Exploring a nanobody interface with mouse FKBP6

The surface this nanobody covers lies on the PPIase FKBP-type domain of mouse FKBP6, an inactive peptidyl-prolyl cis-trans isomerase. It is a patch of loops and short helical segments that mixes greasy and polar side chains.

Target sequence: DASVLVKYSGYLEHMDKPFDSNCFRKTPRLMKLGEDITLWGMELGLLSMRKGELARFLFKPAYAYGTLGCPPLIPPNATVLFEIELIDFL

Starting nanobody: EVQLVESGGGLVQTGDSLRLSCAASGSLSGVYQVAWFRQAPGKQRELVARVFSSGMKQYADFAKVRFTISRDTAKQTVYLQMSSLRPEDTAVYYCAVEIRRRGYWGQGTQVTVSS

Predicted starting complex, target first:
């Protein structure tokens, strides 16, 4: 499995402020596919991307946090938007 | 259709370990995720750990080093191994599962960590 360097922001649908982001820290995050990436949608999205690509993904609950959500920030059955920049494959 | 019963909570001292168990009655066939949440007095319920059907795990920051979620599919049981417990870990711990887009929750088990 490959490792990736990414910058990302996750948003609840229709919200301007992210619930999760590494853009506030200037350092891209190193993540290992299959181990460090917790959302199925994010792993699938990253596998579809090329080095240097910036992409936006809309993840339905089945590809994100499901019916359980991630309280307090993410309610049940939430569709989420992720903006992901794939900096590099390692 | 599915009922969950947590056990293993109790009063312990700072630094102790505890293993929480969650026994399921009914079939867990088709499970998407199993998870532990907790709720301390006066606070909102928060994720502790989850494991998706793919095997991928997610931990809250406070739990990432000290807690481990696991499941025994044959026994239909979900575990939370907690180590290096601190007073701030005091909470009611809830087991939850999601099957076919429906969530099922246990009644919770109290964990109290004294200083």

Numbering runs sequentially along each chain, without an antibody scheme. The patch takes in the target's G34 to W40, E43, and A62 to P72. All structures here are computed, and every change in binding reflects a prediction model's assessment of the interface, with nothing measured. Each variant is made from the running best and compared with it, beginning with the starting nanobody, which the model cannot place reliably on the target.

1. What happens with E98→I + R101→K, both in the binder's CDR3 loop? Result: the variant ranks lower. One swap trades an acid for a branched hydrocarbon, and the other keeps a positive charge on a different side chain. Neither design has a dependable pose, so contacts cannot explain the drop, and the swaps' effects cannot be separated.

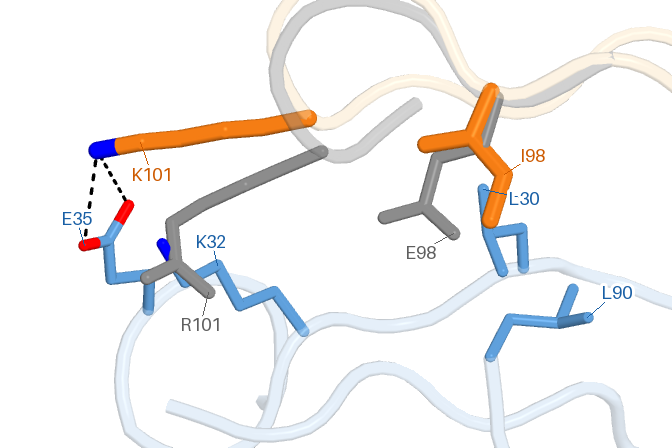
E98→I + R101→K near target L30, K32, E35 and L90, with the old binder laid onto the new pose; in the close-ups, old side chains are gray, new ones orange and target residues blue. Each close-up shows one of several predicted models, with close polar atoms joined by dashes; the text counts only contacts that most of the models share.

2. How does E98→H fare on its own? Result: predicted affinity is lower. Histidine can still form hydrogen bonds, but it is bulkier and lacks the negative charge. The placement remains uncertain, so this suggests a preference for glutamate without revealing a partner for it.

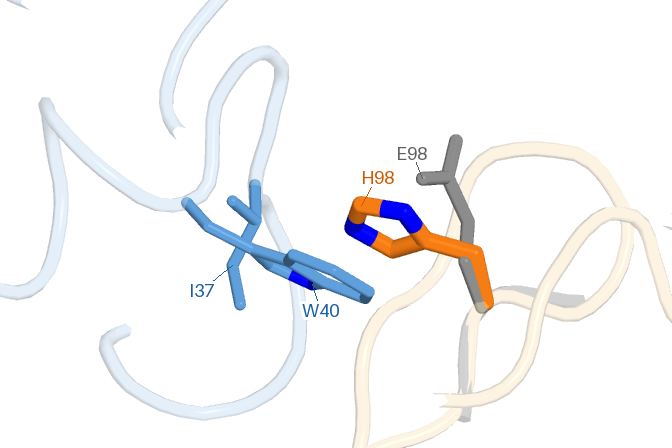
E98→H near target I37 and W40, with the old binder laid onto the new pose.

3. What does Y32→W do in the binder's CDR1? Result: the ranking is about the same. Tryptophan offers a larger aromatic face than tyrosine, but the binder still has no settled position on the target. The starting design remains the running best.

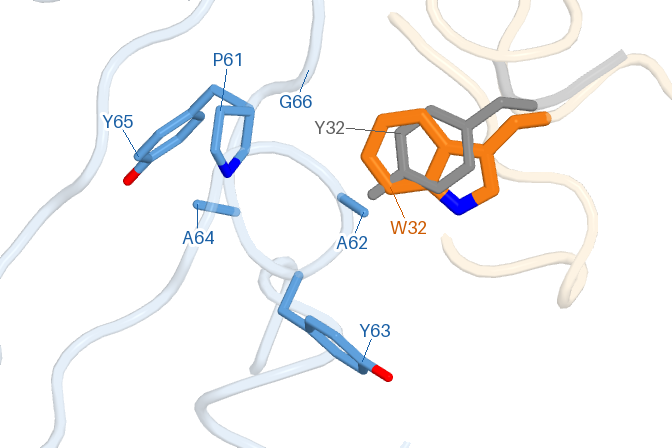
Y32→W beside target residues P61 to G66.

4. And Y32→F, at the same position? Result: predicted affinity is essentially unchanged. Phenylalanine keeps the ring and drops the hydroxyl, so that group seems to matter little at this stage. With no reliable pose, the inference is tentative.

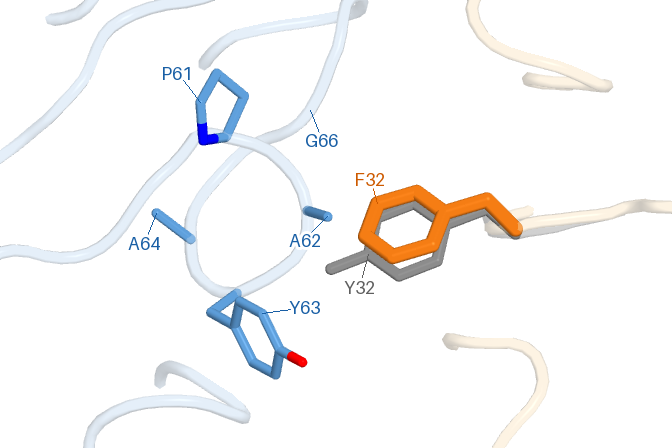
Y32→F beside target P61, A62, Y63, A64 and G66.

5. How does Y32→S compare? Result: the swap is predicted to weaken binding. Serine keeps a hydroxyl and drops the ring. Together with the two aromatic variants, this hints that position 32 benefits from a broad, flat side chain, though there are no trustworthy contacts to confirm it.

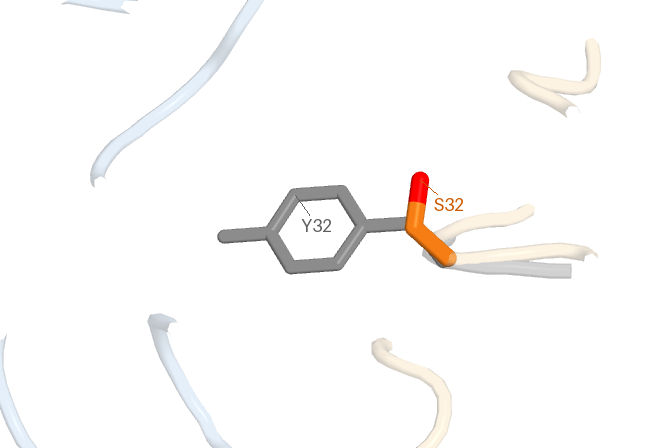
Y32→S, with the old binder laid onto the new pose and no target residue near enough to draw.

6. What follows from S54→R in the binder's CDR2? Result: predicted affinity is higher, and this variant becomes the running best. A credible pose appears, with the new arginine lying against the target's W40. Arginine reaches much farther than serine, and its flat, charged tip suits an aromatic ring, which may help settle the binder in place.

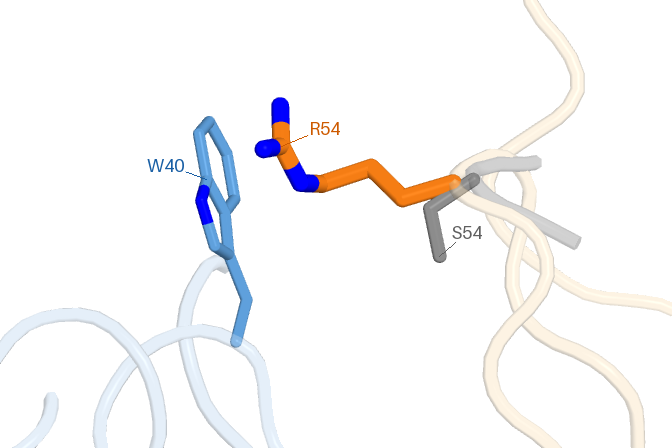
S54→R with the target's W40.

7. What is the effect of R50→K + R54→G, both in CDR2? Result: the pair ranks lower. In the running best, the binder's R50 hydrogen-bonds to the backbone of target G69, and R54 rests on target W40. Lysine is shorter than arginine and glycine has no side chain, so either swap could account for the pose becoming uncertain.

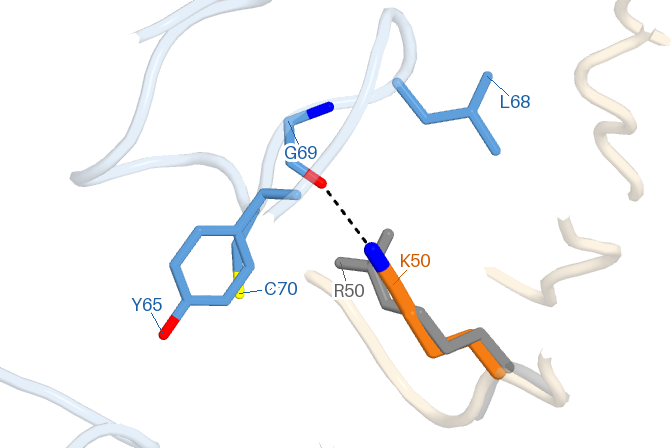
R50→K among target Y65, L68, G69 and C70.

8. What about R50→F + E98→S, in CDR2 and CDR3? Result: predicted affinity is far lower, and the model can no longer place the binder reliably. Before the swaps, R50 bonds to target G69, while E98 lies along target G66, T67 and L68 and hydrogen-bonds to both the backbone and side chain of T67. Phenylalanine cannot donate arginine's bond and serine lacks glutamate's reach, but their shares of the loss are unknown.

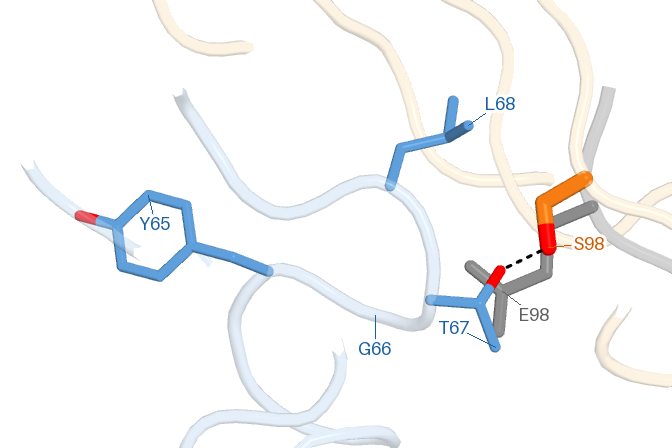
E98→S beside target Y65, G66, T67 and L68.

9. How does CDR2 respond to F52→W + M56→A? Result: the pair is predicted to strengthen binding, and both swaps carry forward. The binder's F52 touches only target T38, whereas W52 hydrogen-bonds to T38 and packs against T38, L39 and Y65. At position 56, alanine keeps methionine's contact with T38 but gives up target G34 and E43. The larger ring and its NH offer a plausible explanation, although neither swap is tested alone.

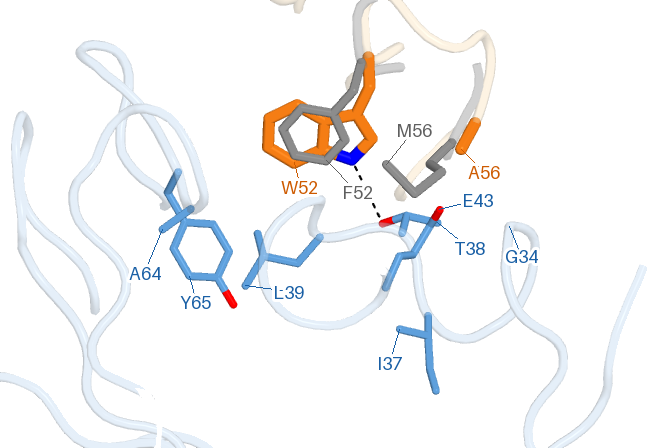
F52→W + M56→A among target G34, I37, T38, L39, E43, A64 and Y65.

10. What does R50→G do by itself? Result: the variant ranks far lower. The arginine that bonded to the backbone of target G69 is gone, and the pose becomes unreliable. This single swap shows that the prediction depends heavily on position 50. It may miss the bond, the side chain's bulk or both, and glycine could also loosen the binder's backbone.

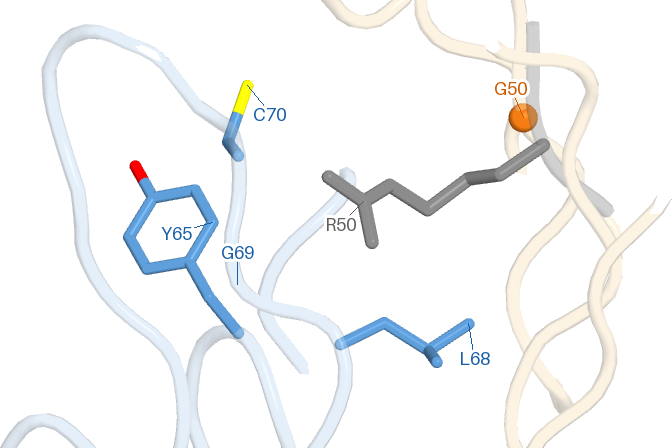
R50→G among target Y65, L68, G69 and C70.

11. Where does A35→V, at the end of CDR1, leave the design? Result: it ranks about level with the running best and is not kept. Alanine only grazes target L68, while valine packs against it, and the binder's W52 gains a hydrogen bond to the backbone of target T38. However, the binder's F37 loses its own contact with L68, so the gains and the loss may cancel.

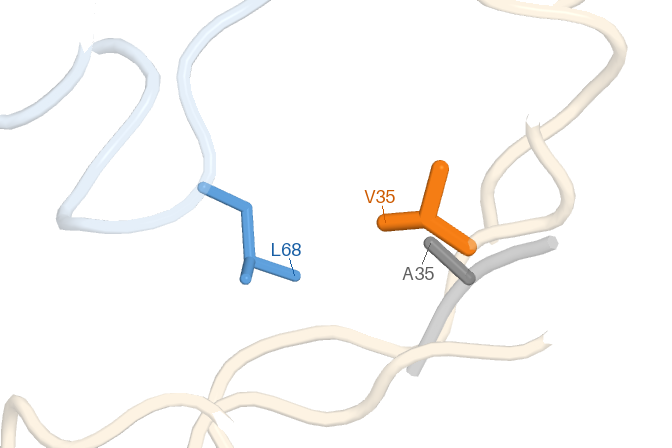
A35→V next to the target's L68.

12. What comes of Q33→W + R102→T, in CDR1 and CDR3? Result: predicted affinity rises, making this the running best. Like the glutamine, W33 hydrogen-bonds to the backbone of target Y65 and packs on L68. Position 102 just brushes target T67 either way. The changes appear elsewhere: the binder's Y32 moves its hydrogen bonding from the backbone of target A62 to that of W40, and packs against W40 and A64. Meanwhile, the binder's F37 leaves L68 and its R50 loses the bond to G69. A better seat for Y32 may explain the gain, but neither swap can be credited individually.

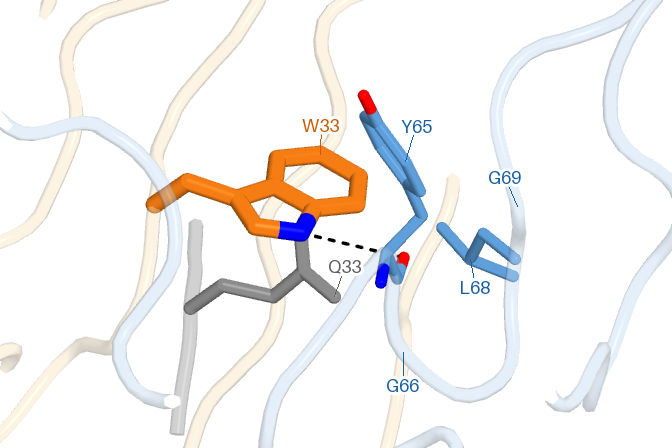
Q33→W beside target Y65, G66, L68 and G69.

13. How does S53→M fare in CDR2? Result: it ranks higher and joins the running best. The serine makes no consistent contact with the target, while methionine reaches target W40. A flexible, sulfur-containing side chain fits well against an aromatic ring, so the gain probably comes from covering more of this tryptophan.

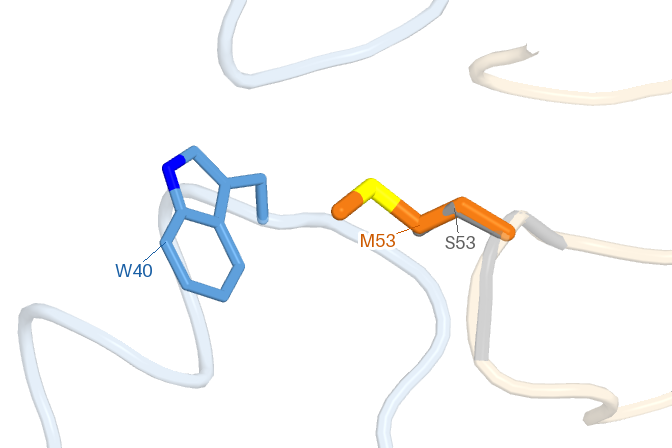
S53→M with the target's W40.

14. What happens with Y32→Q + R101→V, in CDR1 and CDR3? Result: predicted affinity falls sharply, leaving no dependable pose. In the running best, Y32 packs against target W40 and A64 and hydrogen-bonds to their backbones, while R101 lies against target A62. Glutamine has no ring, and valine is much shorter than arginine. The drop fits the earlier hint that position 32 favors an aromatic residue, but the swap at 101 may contribute too.

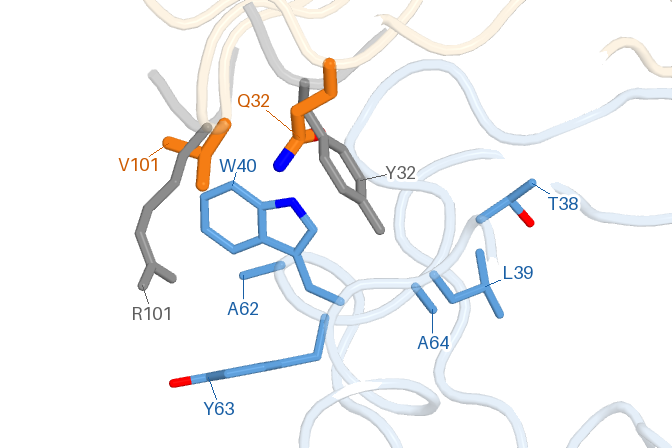
Y32→Q + R101→V near target T38, L39, W40, A62, Y63 and A64.

15. What does R54→K do in CDR2? Result: predicted affinity hardly moves, and arginine stays. By now the binder's R54 packs against target G34 and forms a salt bridge with E43. Lysine keeps that salt bridge and leans on target W40 instead of G34. A long, positively charged side chain of either kind seems to serve.

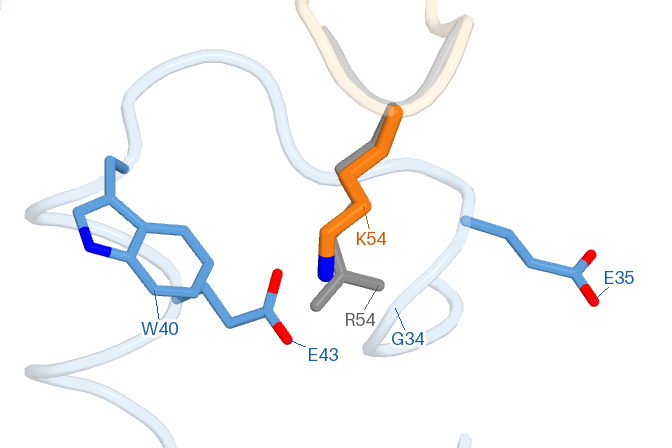
R54→K among target G34, E35, W40 and E43.

16. And R54→G + G103→I, in CDR2 and CDR3? Result: the pair is predicted to weaken binding greatly, and the pose becomes uncertain. Glycine at 54 can neither pair with target E43 nor pack on G34 as arginine does. The binder's G103 hydrogen-bonds through its backbone to target T67, a close approach that a branched isoleucine might obstruct. Either change could be responsible.

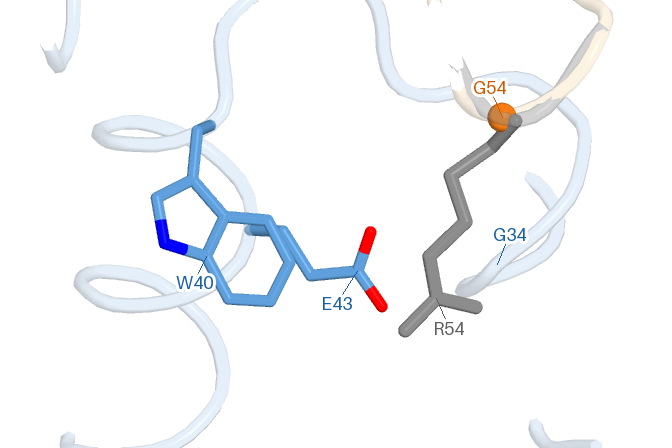
R54→G near target G34, W40 and E43, with the variant laid onto the earlier design's pose.

17. What is the effect of Q58→N in CDR2? Result: the ranking stays about the same, and the swap is not kept. Glutamine has no lasting contact with the target, and the shorter asparagine only skims target T38. Position 58 appears to lie at the rim, where these two amides are interchangeable.

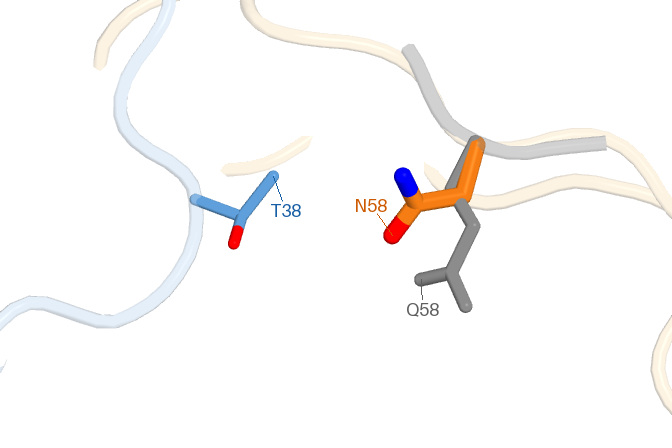
Q58→N near the target's T38.

The best design overall is variant 13, which carries Q33→W + F52→W + S53→M + S54→R + M56→A + R102→T. It ranks far higher than the start, and its predicted interface is moderately confident.

Final nanobody: EVQLVESGGGLVQTGDSLRLSCAASGSLSGVYWVAWFRQAPGKQRELVARVWMRGAKQYADFAKVRFTISRDTAKQTVYLQMSSLRPEDTAVYYCAVEIRRTGYWGQGTQVTVSS

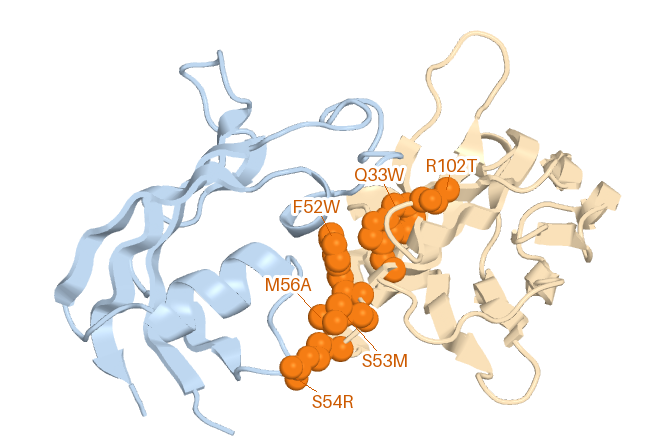
The whole final complex, with the target pale blue, the binder pale orange and the side chains that differ from the start as orange spheres.

What does this target want from a binder? Around its W40, the predictions favor close packing, supplied by an aromatic residue at binder position 32 and methionine at 53. They favor arginine or lysine at 54, within reach of target E43. The binder's W52 covers target T38, L39 and Y65, and its W33 meets Y65 and L68, though each tryptophan arrives with a second swap.

Along the target's G66 to P72 loop, the predictions favor hydrogen-bonding partners flanked by packing. The binder's E98 and the backbone of its G103 bond to T67. Its R50 packs on C70 and, in the final model, bonds to G69 again. The framework residues F37, Q44, L47 and W105 cover the target's L68 and C70 to P72, although none is varied here.

The clearest change to avoid is stripping away the side chain of R50. Replacing E98 or removing the ring at 32 also lowers predicted affinity. Glycine at 54, isoleucine at 103 and replacements for R101 deserve caution, with the evidence coming only from paired swaps. Modest changes at 35 and 58 are tolerated but offer no predicted gain.